Engineer: The target is an SprT-like domain-containing protein from Lactobacillales.

Target sequence: MNNKEKIARYQKLIEETPVKIQATNHWLTNLVCEISVAFFNKTFRHRASYNNRLKTTGGRYRLDNHHLEFNWLVLERLSATIFVQVILHELCHYHLHLMGKGYRHRDQDFKRLLKQTGGLRYVPNLRRDEEYPYLYQCLACEQKIHRFKKIDTKKYRCRCRGQLSLIDNRLK

Starting minibinder: QPPTEDEVEDALQEFLEAEDAEAGEEEDKDDSPSGKAYAFLLNLLAASPELARKFAQDPNIPNLTMVQ

Co-folded model of the target and the binder:
Amino acid sequence: MNNKEKIARYQKLIEETPVKIQATNHWLTNLVCEISVAFFNKTFRHRASYNNRLKTTGGRYRLDNHHLEFNWLVLERLSATIFVQVILHELCHYHLHLMGKGYRHRDQDFKRLLKQTGGLRYVPNLRRDEEYPYLYQCLACEQKIHRFKKIDTKKYRCRCRGQLSLIDNRLK
Amino acid sequence: QPPTEDEVEDALQEFLEAEDAEAGEEEDKDDSPSGKAYAFLLNLLAASPELARKFAQDPNIPNLTMVQ
């Protein structure tokens, strides 16, 4: 069975799992364990959990404790297929790091393993515009720019070089 | 040598991960990991109008430039 067929199998497994079970760290850890054996022929020996502080990324590998963290919004707003591909991405970090190989995004070992397994480099946009607390607009070209953090408008301008104005702040 | 698409995607990925690690901070800082990654990404896009046009529709790509 090739890796595309394996991704489709785990997509179906996820889609057939009740949401209340999907939301548990226990189920998530077991899923990661199964995917690790299926795609890497290696055991995943640590823990996986959801982390709701992830804003724009699908997951994170923790160097200090070797745990994997995942963004629930990938399942909620994107797809089971993308979620499998995020698990593959984080497992590439995990296995390469523990093997003492190049585990960072720029490392050739990582790029090769990610391509081989079918993992994603990053997820599509997870957030709606209204979820960003800051909205800027260019005074010249009217381009809207949504940010989680304030921009220092003395240092940054629109790509068109127009001045930016803060036009909404949803945290107030 | 002009930047490659792969280098832009690497820079974007680094920026997104740094920004998530810094979630909850109110202001960008130039010397923060996310601020440095952002400046690097913007410099790559400034060096290649072709890649800037290719990534212009990506909502994760900033439509900003540095003043100096």

Analyst: All structures and binding outcomes here are computed predictions of the interface, with no measurements behind them.

Engineer: What happens in the first round, with V67M in the binder's tail?

Analyst: Predicted binding is unchanged. The valine makes a backbone hydrogen bond with target K155 and rests against K155, Y156 and R157, whereas methionine only grazes R157. The contacts don't explain why that costs nothing. The starting design remains the baseline, which moves only when a swap comes out ahead.

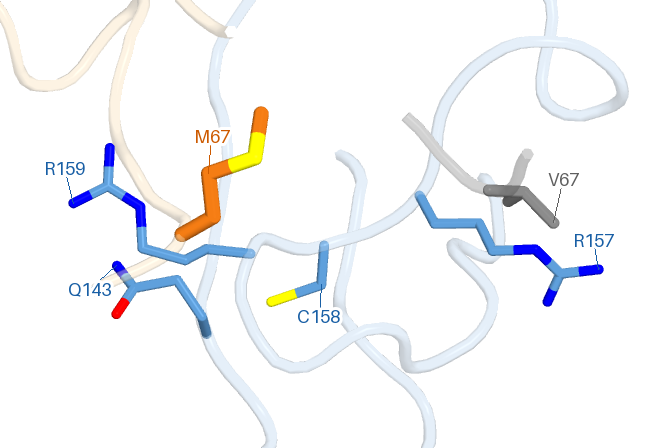
V67M, with the old binder overlaid on the new pose, shows the old side chain in gray, the new in orange and target Q143, R157, C158 and R159 in blue. In every panel, a dashed line is a polar contact in that particular model; the text follows the consensus of the predictions, so the two can differ.

Engineer: What about F40Y, in the binder's second helix?

Analyst: It is predicted to be tolerated, without a gain. The phenylalanine has no consistent target contact, and tyrosine, with its extra hydroxyl, only just reaches target R106. Elsewhere, binder E17 stops packing against target H105.

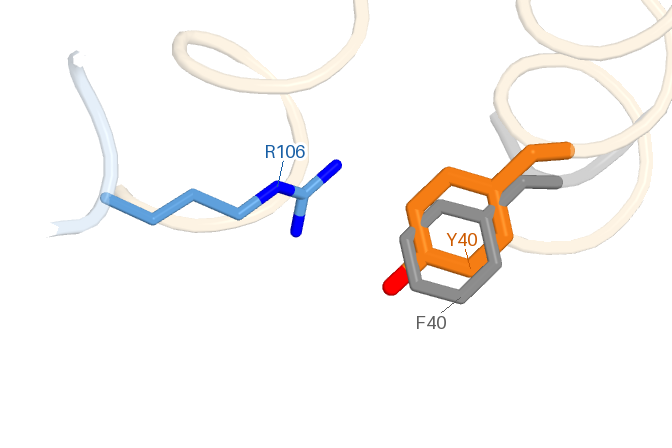
F40Y is shown with target R106.

Engineer: And E19D, in the first helix?

Analyst: The prediction stays level. Glutamate forms a salt bridge with target R147, and the shorter aspartate pairs with both R147 and K149. Either acid seems to suit this basic patch, and the added bridge brings no clear benefit.

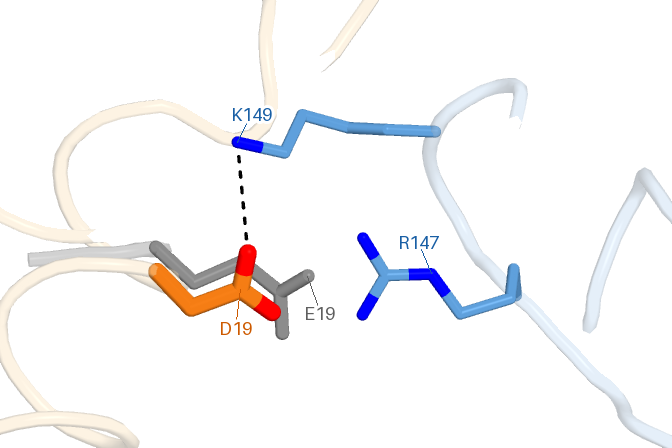
E19D is shown with target R147 and K149.

Engineer: How does E25D fare, in the loop after that helix?

Analyst: It makes no real difference to predicted binding. Glutamate merely brushes target K149 and aspartate has no lasting contact, so there was probably little to lose.

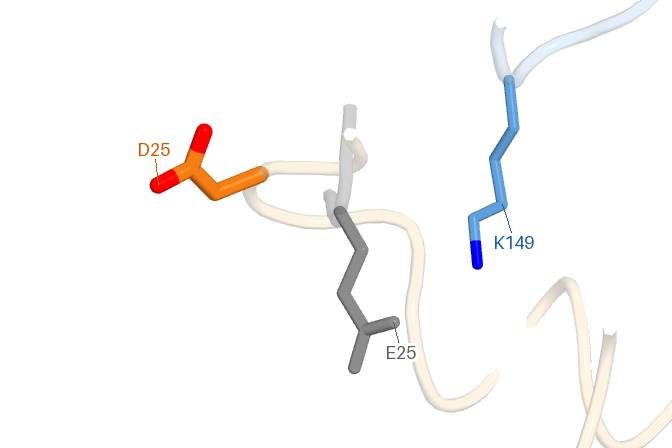
E25D appears beside target K149.

Engineer: What does T65Y do in the binder's strand?

Analyst: Predicted binding holds steady. Threonine leans on target R159, while tyrosine lies against R157 and R161. Both keep the backbone hydrogen bond with R157, which suggests that main-chain pairing matters more here than the choice between these side chains.

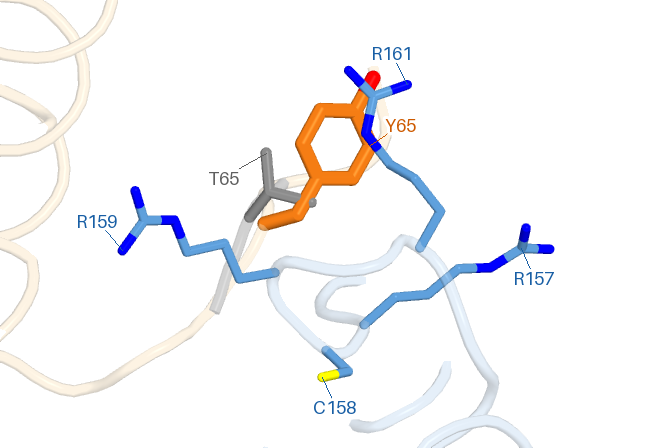
T65Y is shown with target R157, C158, R159 and R161.

Engineer: Back in the long loop, what about E26W?

Analyst: It comes out even in the prediction. Glutamate skims target Y134, K149 and K150, and tryptophan settles against P133 and L171. The large ring finds nonpolar partners without an evident advantage, so it isn't kept.

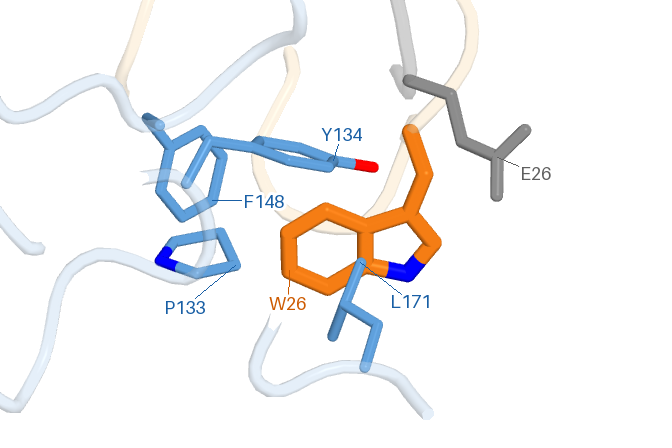
E26W is shown with target P133, Y134, F148 and L171.

Engineer: And D28L, in the same loop?

Analyst: Predicted binding is improved, and D28L enters the baseline. Aspartate forms salt bridges with target R147 and K149. Leucine gives those up, but stays against K149, reaches I151 and makes a backbone hydrogen bond with K150. Binder E22 also gains a backbone hydrogen bond to target K149. A nonpolar side chain may seat the loop better against the isoleucine and the lysine's hydrocarbon stem, while avoiding the cost of stripping water from a charge.

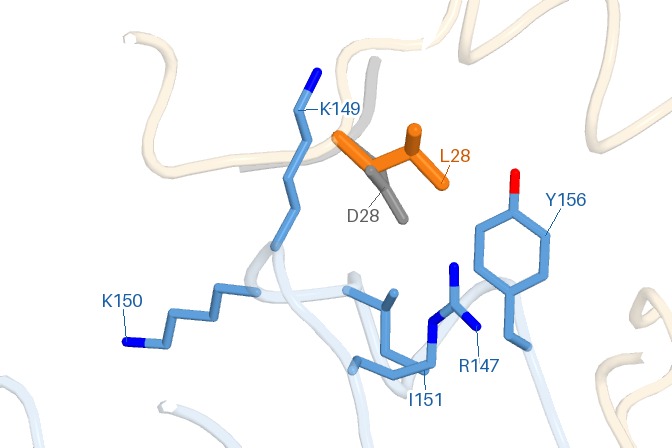
D28L is shown with target R147, K149, K150, I151 and Y156.

Engineer: With L28 in the binder, how does Q13T do in the first helix?

Analyst: There is neither a predicted gain nor a loss. Glutamine lies against target H105 and Y122. The shorter threonine keeps only H105, and the baseline stays as it is.

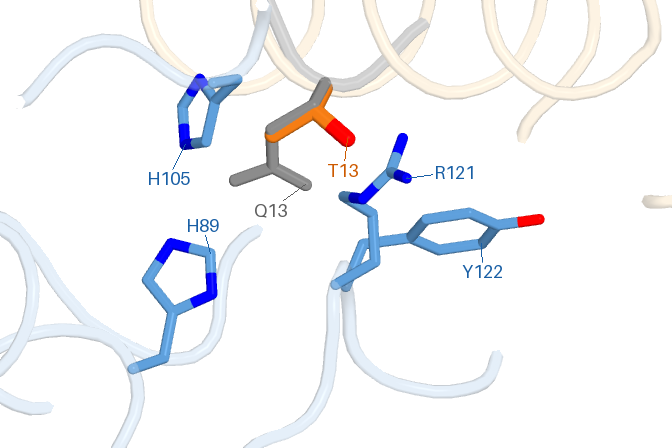
Q13T is shown with target H89, H105, R121 and Y122.

Engineer: What about Q13I at the same position?

Analyst: That comes out ahead in the prediction and is carried forward with D28L. Isoleucine keeps glutamine's contacts with target H105 and Y122 and adds R121, although binder D6 and E22 lose backbone hydrogen bonds to the target. Threonine is also branched near the backbone and brings no gain, so isoleucine's larger, wholly nonpolar surface is the likelier explanation.

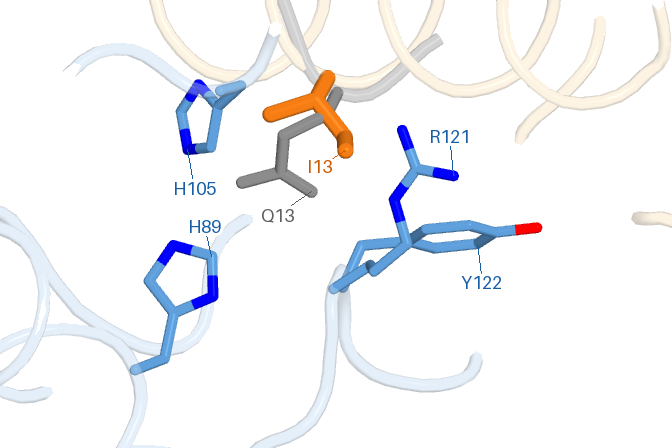
Q13I is shown with target H89, H105, R121 and Y122.

Engineer: Further along that helix, what does D20A do?

Analyst: Predicted binding is weaker, so the aspartate stays. It nestles against the target loop from L54 to T57, hydrogen bonding to the backbone of K55, T56 and T57 and to both threonine side chains. A carboxylate is well suited to gathering backbone amides and hydroxyls. Alanine's methyl group cannot accept those bonds and only grazes target R53 and T57, which probably accounts for the loss.

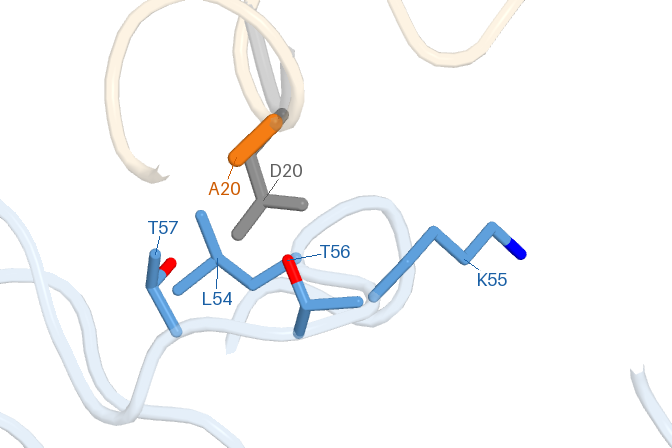
D20A is shown with target L54, K55, T56 and T57.

Engineer: How does the loop swap E25D behave on the current baseline?

Analyst: Again, predicted binding is unchanged. Either acid makes only glancing contact with target K149. Binder E22 regains its backbone hydrogen bond to that lysine, without shifting the outcome.

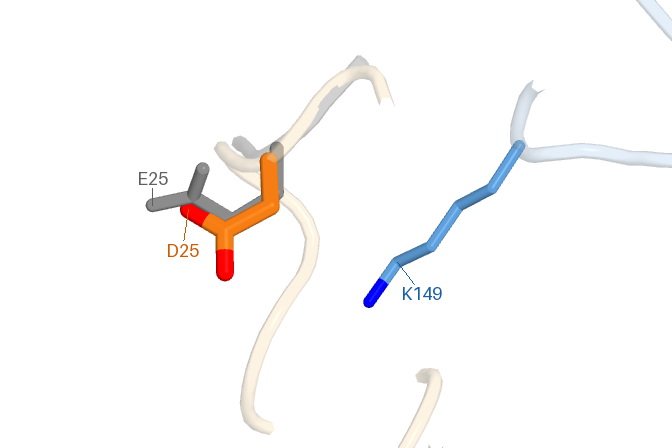
E25D is drawn with target K149.

Engineer: And D20F, back in the first helix?

Analyst: That is a large predicted loss, and it isn't kept. The variant cannot be placed reliably on the target, so there are no new contacts to interpret. Like alanine, phenylalanine lacks the carboxylate that holds target K55, T56 and T57. Its bulk may also crowd that loop, which would explain why it does worse.

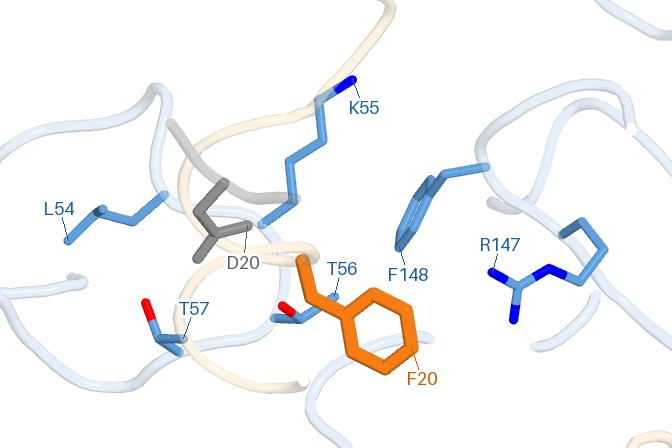
D20F is overlaid on the earlier design's pose, with target L54, K55, T56, T57, R147 and F148.

Engineer: What comes of E27D, in the long loop?

Analyst: It is predicted to be neutral. Both acids sit at the fringe of target K149 and K150, so shortening the side chain while keeping its charge seems to disturb little.

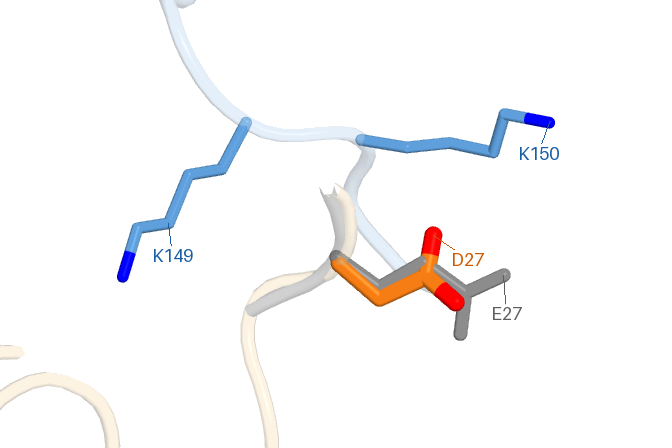
E27D appears with target K149 and K150.

Engineer: And D30F, further along the loop?

Analyst: The prediction puts it level with the baseline. Aspartate both rests against target K155 and forms a salt bridge with it, while phenylalanine keeps only the packing. Nearby contacts shift too: binder E27 meets target K150 but nears the like-charged D152, and binder L28 stops packing against target K149. These changes may offset one another.

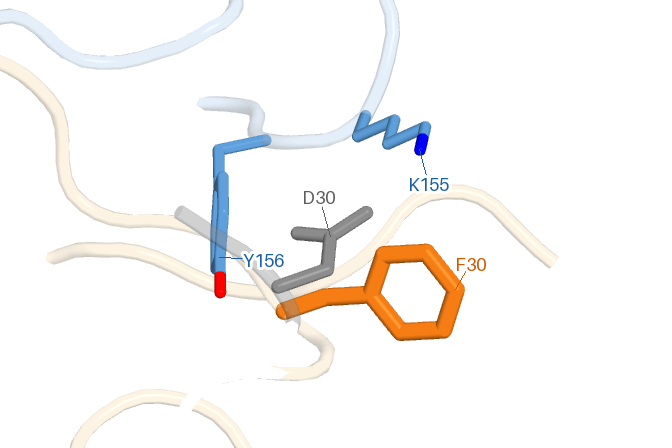
D30F is shown with target K155 and Y156.

Engineer: In the strand, how does M66I fare?

Analyst: Predicted binding is about the same. Methionine sits against target Y156, and isoleucine retains that contact while adding K155. Either hydrophobic side chain appears adequate, and methionine stays.

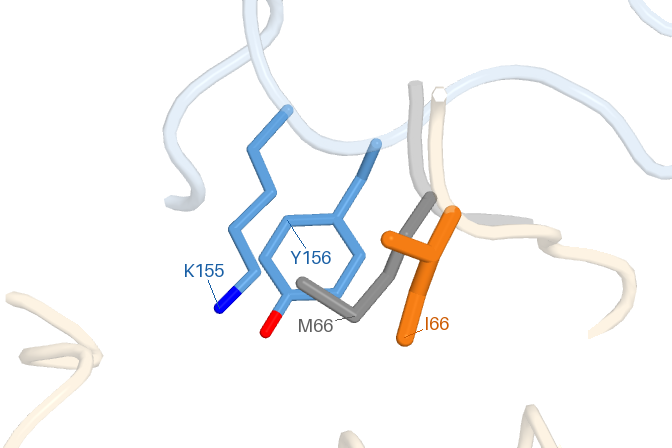
M66I is shown with target K155 and Y156.

Engineer: What does E19D do in the first helix on this baseline?

Analyst: It is still predicted to be tolerated, with no advantage. Glutamate's salt bridge with target R147 gives way to a salt bridge and a backbone hydrogen bond with K149. That looks like an even trade between basic partners.

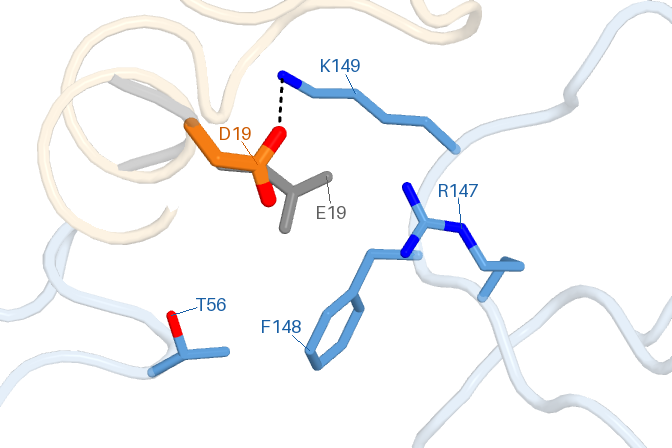
E19D is shown with target T56, R147, F148 and K149.

Engineer: What about L64R, in the strand?

Analyst: Predicted binding is sharply reduced, so leucine is retained. It fits against target I145 and I151, while the arginine variant has no trustworthy bound arrangement. A long, charged side chain is probably a poor match for that hydrophobic surface, and might also unsettle the neighboring backbone pairing.

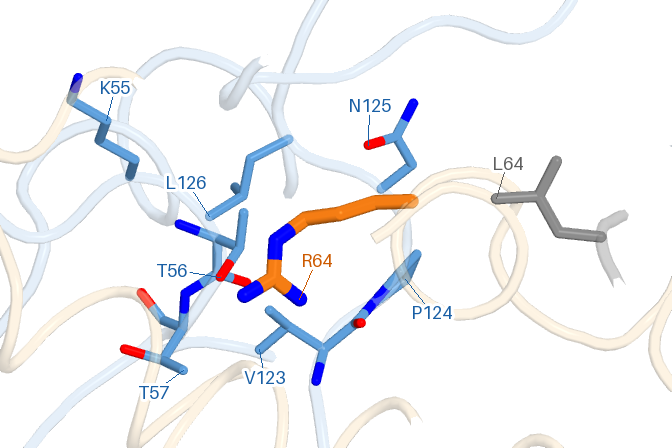
L64R is overlaid on the earlier design's pose, with target K55, T56, T57, V123, P124, N125 and L126.

Engineer: How does the round with Y38L, in the second helix, turn out?

Analyst: Predicted binding is much stronger, and Y38L joins the baseline. Tyrosine contacts target R147 and Y156, whereas leucine keeps only Y156. Elsewhere, binder F15 now lies against target R147, binder E19 against target K149, and binder E14 hydrogen bonds to target H105. Some contacts go, including binder L28 with target I151 and binder S34 with target K149. The smaller side chain may let the first helix settle more closely, though the contacts don't fully explain so large a gain.

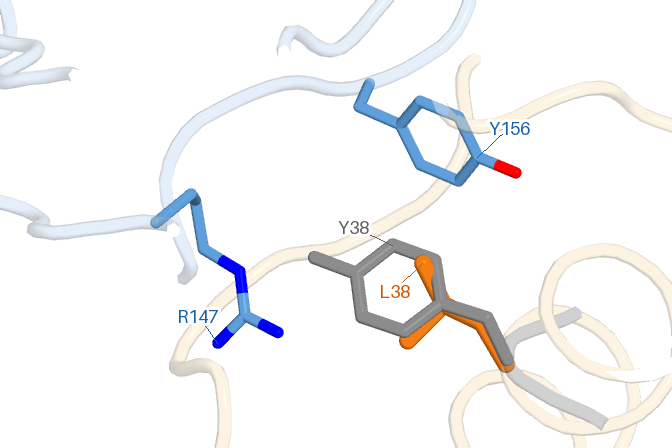
Y38L is shown with target R147 and Y156.

Engineer: And L12S, in the first helix?

Analyst: It is predicted to be severely damaging and is dropped. Leucine rests on target Y122, and with serine no dependable complex emerges. A small polar residue would cover that ring poorly, and serine also favors helices less than leucine does. Either effect could contribute.

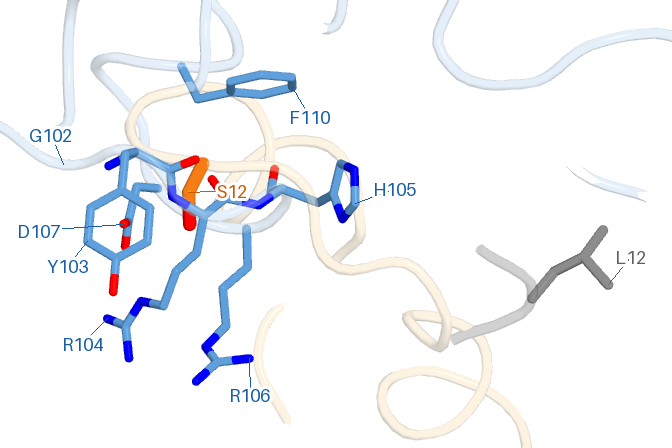
L12S is overlaid on the earlier design's pose, with target G102, Y103, R104, H105, R106, D107 and F110.

Engineer: Which design is best overall?

Analyst: D28L+Q13I+Y38L comes out far ahead of the start in the prediction, with a confidently modelled interface.

Its sequence: QPPTEDEVEDALIEFLEAEDAEAGEEELKDDSPSGKALAFLLNLLAASPELARKFAQDPNIPNLTMVQ

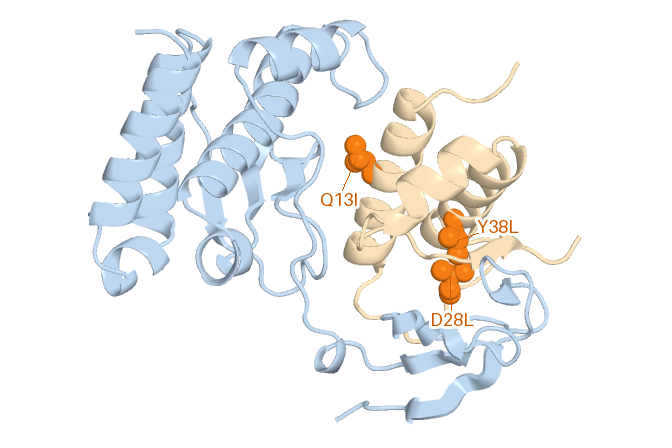
The whole complex shows the target in pale blue and the binder in pale orange, with the D28L+Q13I+Y38L side chains as orange spheres.

Engineer: So what does this target want from a binder?

Analyst: The predictions favor well-placed acids combined with medium-sized nonpolar side chains. On the binder's first helix, D20 supplies a carboxylate to the target's K55 to T57 loop, while binder L12 and I13 cover target Y122. Binder D6, E9 and D10 pair with the patch formed by target K111 and R121, though no swap tests them, and either acid serves at binder position 19.

Leucine is favored over aspartate at binder position 28 and over tyrosine at 38, both beside target Y156. In the strand, binder L64 needs a hydrophobic side chain, it seems, for target I145 and I151, while binder N63, T65 and V67 pair their backbones with target R159, R157 and K155.

The predictions argue against replacing binder D20 with a nonpolar residue, especially a bulky one, putting arginine at position 64, or shrinking position 12 to serine. Shortening loop acids or adding aromatic rings at binder positions 26, 30 and 65 offers no predicted gain. Even on this basic surface, a salt bridge can be worth less than a nonpolar side chain that fits.